Student: The target is a transcriptional regulator from Planctomycetota, possibly just one domain of it. Where does the 81-residue minibinder sit on it?

Target sequence: MAHHESGPVDELTREASEYFQHMVDSVGVKRFSSGLELSTRQVNRMLSGAQPNPIERLIRALQCSAPEAGDRSLDYICQQMGGFFIREEAIEAASVNAVKECAEAIAAISDGEISRMDEIEIREAVEALICLARAVQAERSVRPANEPILTSGPGQEASSQP

Starting binder: MTEYARERDRKEREFERAERSGSPRDELRAYFAYAGEIARELLSAIREGREEEIEEALRDLLRAIRDYERPRELRRVLRRR

In silico complex, binder last:
């Protein structure tokens, strides 16, 4: 096999280029370049493969990183876009935690008075449910049904729905 | 029809009944019993790879989360940081 087609790495490079092309095409090279604070020449070089594109470079950086560092960085990127990143095994853990926290909230409520400690348990249970929902949506590649559901969102107005 | 759907519906009705009872404690307990049932189904469905049940339970969970503002005491607690 010639090195210019070296299996999985070439497939990653090709797919990253296709996604980058789609992003640029969605608004056009001029508008996209302006958004990146780059010249149209620089963006065209990325499209042609004369320079590395940001998607390919990012994926390689994540893959080279220690797993926890890469995952935290990817989650940060997702949060900037209104989502989050969680691995599949984290979804089962989120499910277990949500079941546990709901049971603890019920137990705390049963002691007669709702104390400040009970309020903490109640908040933790709601946060666990939200975390579980986000984890399952991210794993299934389902867009969030609504804007992120935060624990302090009563009276929150949905800013937009399609 | 499914055991999950039956239990979910029963606990949802108990939550609705608790909402009308005027007992904040009953309301909160019923809410978390209902939400917990959904979380248990998600866990089970994920472990067993039951894709349609995962999707159903996810829709149920999102609805339950949207409803967290209904219990008066939950609204009060959640407005705190």

Tutor: On a largely hydrophobic helical surface that includes target I106, I109, V126, L129 and L132, with charged residues such as R140 at its edge. The binder covers it with helices 2 and 3 and the loop that follows. All structures and outcomes here are computational predictions, and none has been measured.

Student: Each trial builds on the best design so far, the baseline. What does R40P do to the starting binder?

Tutor: It ranks lower. Binder R40, in helix 2, rests against target V99, and proline keeps that contact. However, binder L43 loses target V96, and binder V77 loses its backbone hydrogen bond to target R123. Proline lacks the amide hydrogen a helix needs, so it may distort helix 2.

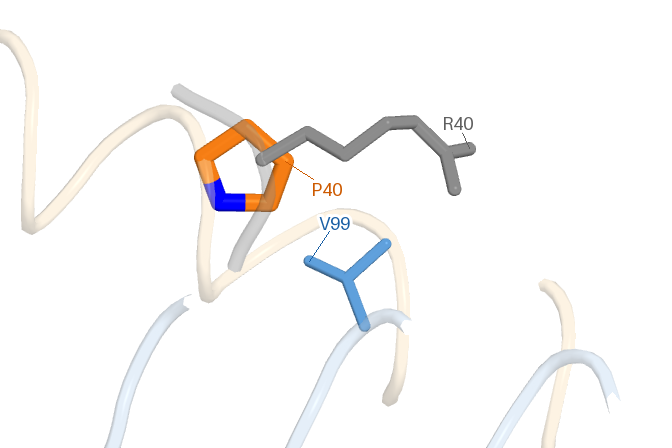
R40P beside target V99, with the old side chain gray, the new one orange and target residues blue. The close-ups each come from a single predicted structure, whose polar contacts are dashed; the discussion ignores those that don't recur across predictions.

Student: And R25E, in the same helix?

Tutor: Computed binding goes down sharply. Binder R25 lies against target I109 and G112 and hydrogen-bonds to their backbone. Glutamate cannot donate such bonds, a plausible cause, though the variant cannot be placed reliably on the target.

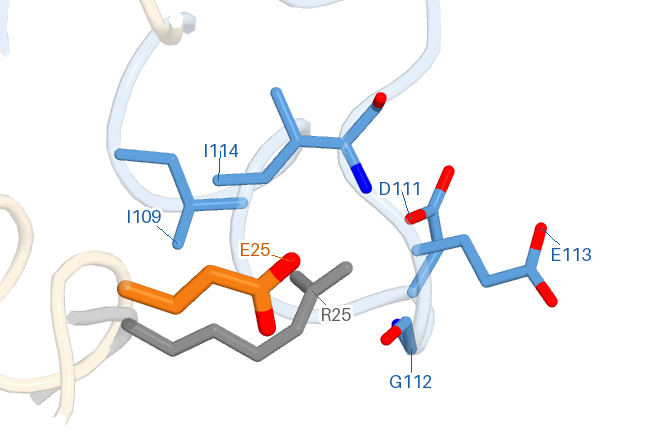
R25E laid onto the earlier design's pose, near target I109, G112 and I114.

Student: What about L62E, in helix 3?

Tutor: It ranks about the same, so the baseline stays. Leucine's contact with target Q137 gives way to a salt bridge with target R140. Meanwhile, binder E51 loses its own bridge to R140 and helix 2 sheds some packing, so gains and losses may cancel.

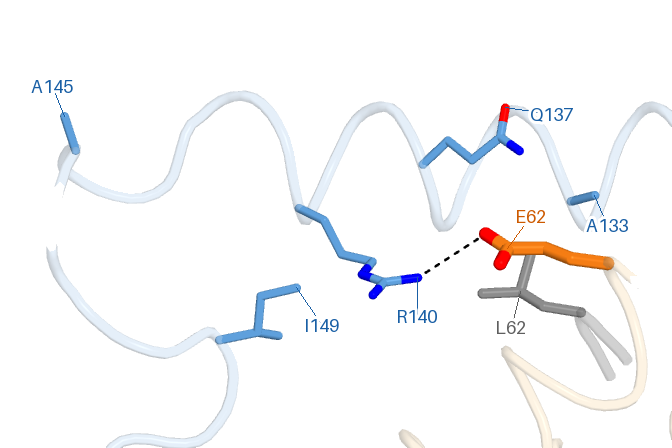
L62E with target A133, Q137 and R140.

Student: How do R25K, E55D, E69P and V77I fare together?

Tutor: They rank higher and become the baseline. Binder K25 keeps the hydrogen bond to target G112's backbone, loses the one to I109 and adds contact with I114. In helix 3, D55 forms a salt bridge with target R140, which E55 only grazes. In the loop, position 69 has no stable target contact either way, and I77 keeps valine's contacts. The new bridge may help, but no substitution can be credited alone.

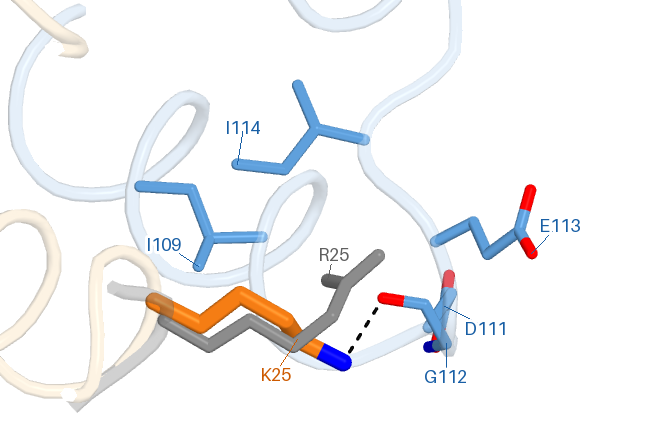
R25K with target I109, G112 and I114.

Student: What happens with F32W, L62I, Y68R and L78A?

Tutor: The design ranks far lower, and its placement is uncertain. In the baseline, binder F32 in helix 2 nestles among hydrophobic target residues including I106, I122 and V126. Binder Y68 and L78 also touch V126, while L62 meets target Q137. Tryptophan may be too large, and arginine and alanine may cover V126 poorly, but these effects cannot be separated.

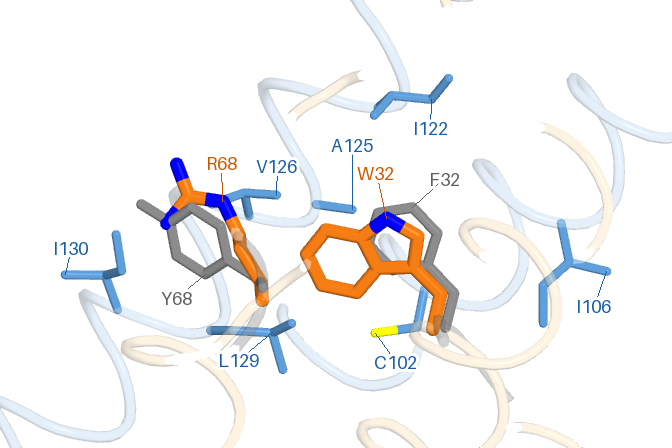
F32W and Y68R laid onto the earlier design's pose, with target I106, I122, V126 and L129.

Student: What does A35L do in helix 2?

Tutor: Computed binding goes down. Alanine and leucine both touch target L129, so the contacts do not explain the drop.

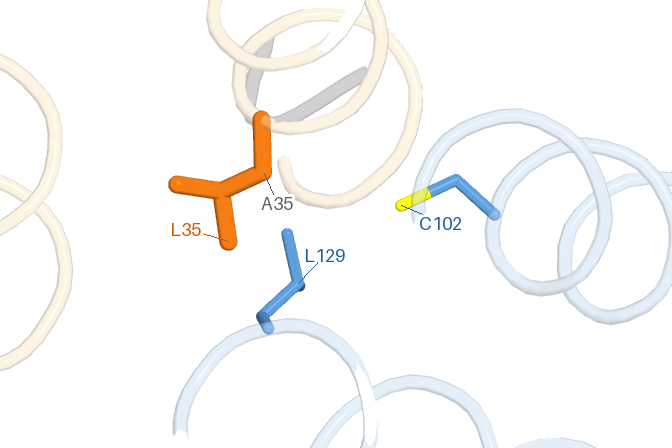
A35L beside target C102 and L129.

Student: And A35V?

Tutor: That ranks lower too. Valine still meets target L129, while binder A39 loses target A98. Since both larger residues do worse, this spot may have room only for something as small as alanine.

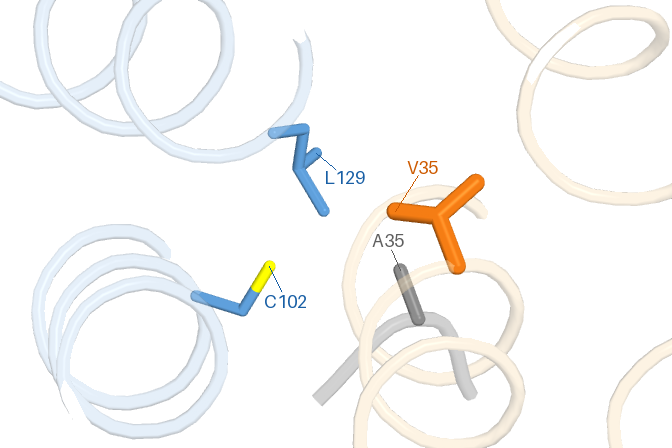
A35V beside target C102 and L129.

Student: Further along helix 2, what comes of I46R?

Tutor: Computed binding goes up, and R46 joins the baseline. Isoleucine leans on target I91, whereas arginine forms salt bridges with target E92 and E139. Binder L43 moves from target S95 to L132, binder A39 loses target A98, and binder R47 loses its bridge to E92. A long, positive side chain seems to suit this acidic edge enough to outweigh the losses.

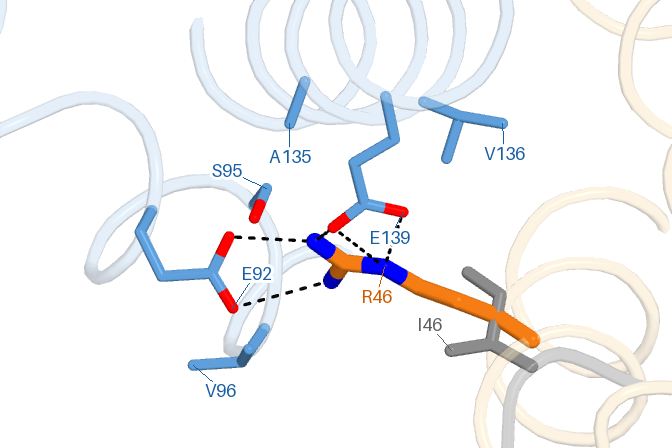
I46R with the old binder laid onto the new pose, near target E92, S95 and E139.

Student: Does I54L, in helix 3, change anything?

Tutor: The ranking is essentially unchanged, and I54 stays. Either side chain lies against target R140. Binder A39 and L43 gain some contacts, but L43 loses target L132 and binder R46 loses its bridge to target E92, apparently an even trade.

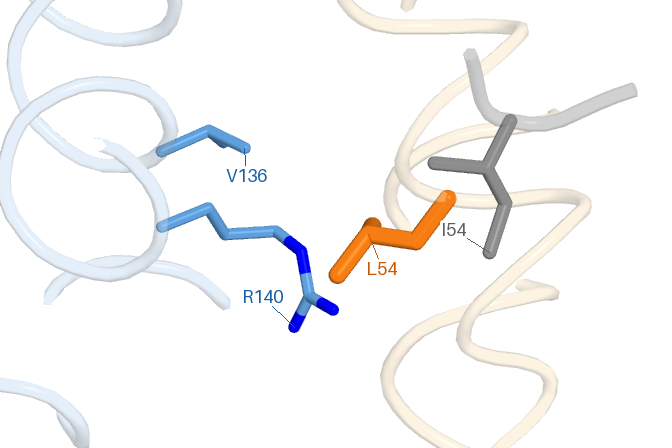
I54L with target V136 and R140.

Student: What about L74Y, in the loop?

Tutor: It ranks higher and is carried forward. Leucine touches target V126, while tyrosine lies against target Y76 and Q79, on another helix. Binder Y68 also gains contact with target F84 and V126. The aromatic ring with its polar tip may suit this partly polar patch and help the loop settle there.

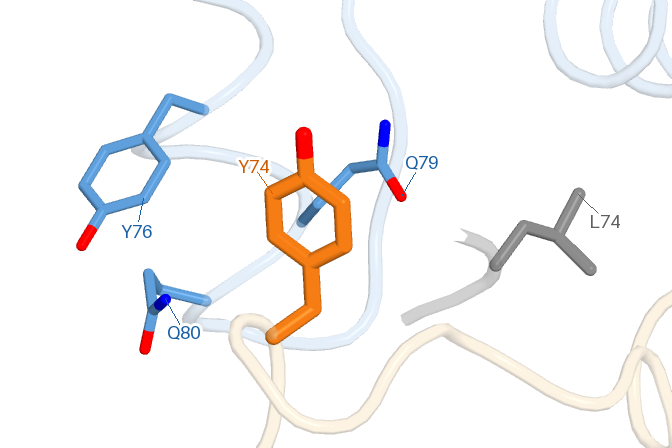
L74Y with the old binder laid onto the new pose, near target Y76, Q79 and Q80.

Student: How does L42W fare in helix 2?

Tutor: Computed binding goes down steeply. Binder L42 sits against target L132 and V136. Tryptophan keeps both and adds I91, but the binder shifts. Despite some other new contacts, binder L43, L58 and L61 lose target L132, A133 and L129, respectively. The bulky ring probably pries apart the central packing.

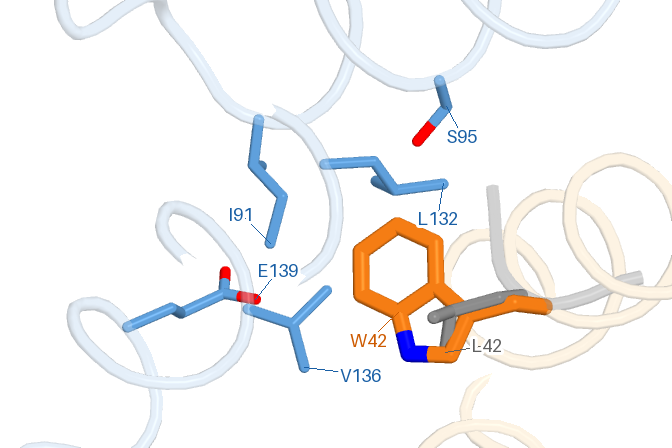
L42W with the old binder laid onto the new pose, near target I91, L132 and V136.

Student: And F32K, A39V, R46K and R75Q together?

Tutor: They rank far lower, with no dependable model of the complex. In the baseline, binder A39 and R75 only brush the target, R46 pairs with target E139, and F32 fills a hydrophobic pocket. Burying lysine's charge in that pocket is a likely cost, though this trial does not isolate it.

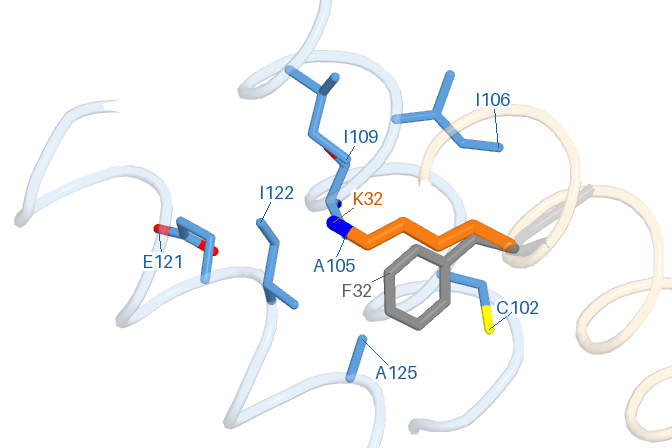
F32K laid onto the earlier design's pose, among target C102, A105, I106 and I122.

Student: What does R46Y do?

Tutor: It ranks lower. The salt bridge to target E139 is replaced by contact with target I91 and E92, and the binder shifts. Binder R47 regains its bridge to E92, while binder L43 leaves target L132 for S95. With both isoleucine and tyrosine trailing arginine, charge seems to matter here.

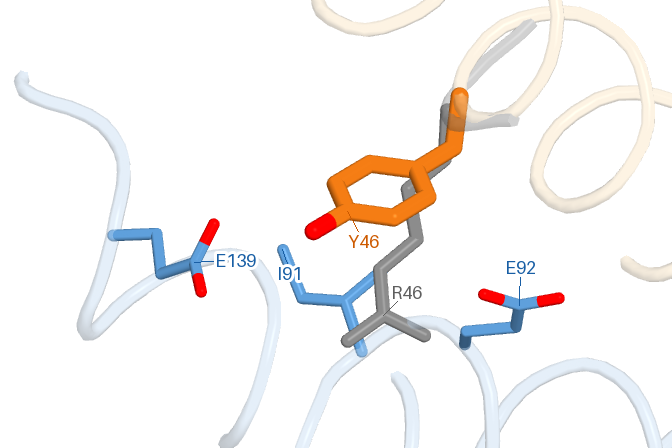
R46Y with the old binder laid onto the new pose, near target I91, E92 and E139.

Student: How about E12L, K25R, E37Q and I54V?

Tutor: Computed binding goes down. Binder positions 12, in helix 1, and 37, in helix 2, make no lasting target contact before or after. R25 keeps lysine's contacts, and V54 still meets target R140. Binder R29 gains a hydrogen bond to target S110, while binder Y68 loses target F84. These small changes point to no clear cause.

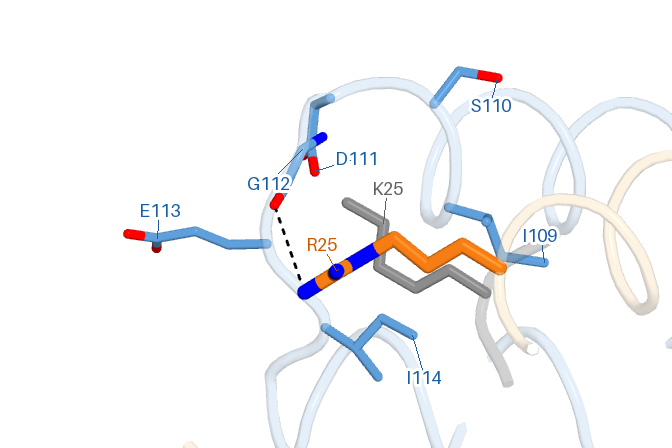
K25R with target I109, S110, G112 and I114.

Student: What follows from F32L, L43F, D55L and R76F?

Tutor: The design ranks far lower. Binder L32 reaches only target A105 and I106, leaving the rest of phenylalanine's pocket untouched. F43 meets target S95 and V96 instead of L132, L55 touches target R140 without the salt bridge, and F76 loses arginine's contact with target M81. An underfilled pocket and a missing charge pair could both contribute.

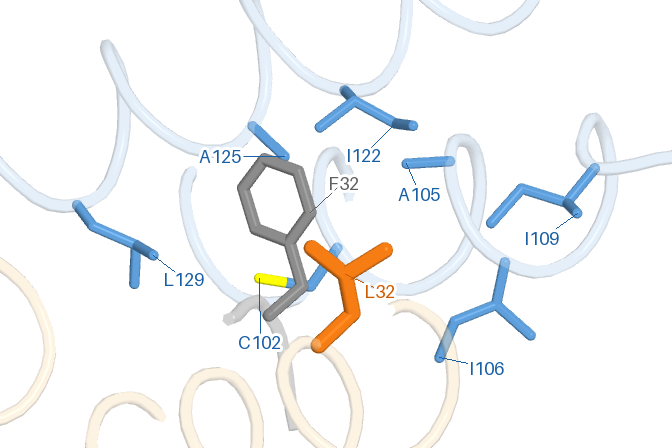
F32L among target A105, I106, I122 and L129.

Student: And L62F?

Tutor: Computed binding holds about level, so L62 stays. Leucine only skims target A133 and Q137, and phenylalanine makes fuller contact with them. Binder Y74 gains target Q80, while binder R40 loses target V99. As glutamate also makes little difference, position 62 appears tolerant.

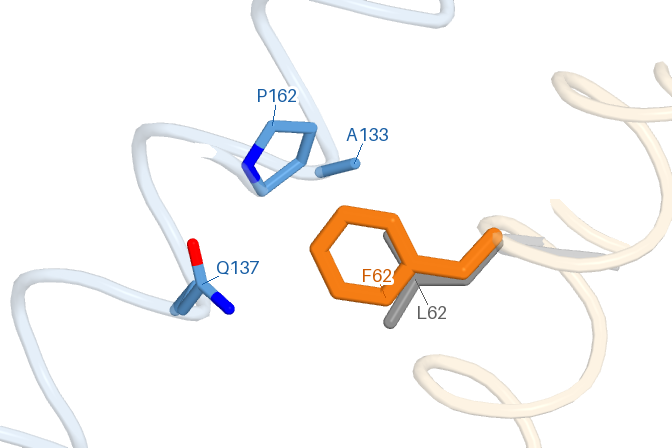
L62F with target A133, Q137 and P162.

Student: Which design is best overall?

Tutor: The one carrying R25K, I46R, E55D, E69P, L74Y and V77I. It ranks far higher than the start, and its interface is predicted with confidence.

Final binder: MTEYARERDRKEREFERAERSGSPKDELRAYFAYAGEIARELLSARREGREEEIDEALRDLLRAIRDYPRPREYRRILRRR

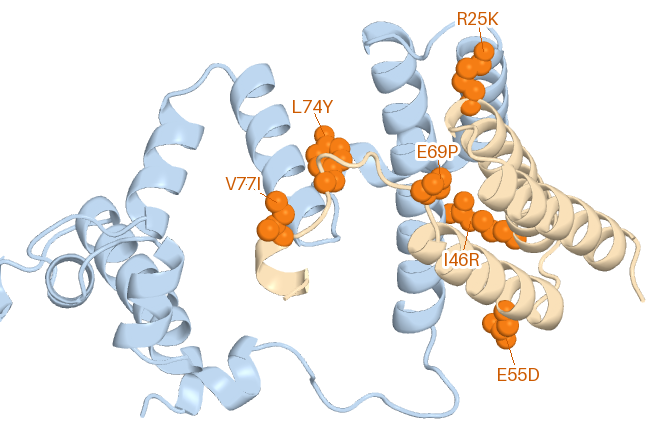
The whole final complex, with the target pale blue, the binder pale orange and side chains that differ from the start as orange spheres.

Student: So what does this target want from a binder?

Tutor: The predictions favor a closely fitted hydrophobic center. That means phenylalanine at binder 32, in the pocket around target I106, I122 and V126, alanine at 35 against target L129, and leucine at 42 against target L132 and V136. Binder L58, L61 and I65 extend this surface, though no trial varies them.

At the edges, they favor a positive hydrogen-bond donor at binder 25 for target G112's backbone, arginine at 46 for target E139, and tyrosine at 74 for target Y76 and Q79. Acidic residues at binder 51 and 55 pair with target R140, although their separate worth is untested.

They disfavor glutamate at binder 25, proline at 40, extra bulk at 35 or 42, and isoleucine or tyrosine at 46. Replacing F32 also looks risky: every design that does so ranks far lower, though each carries other substitutions too.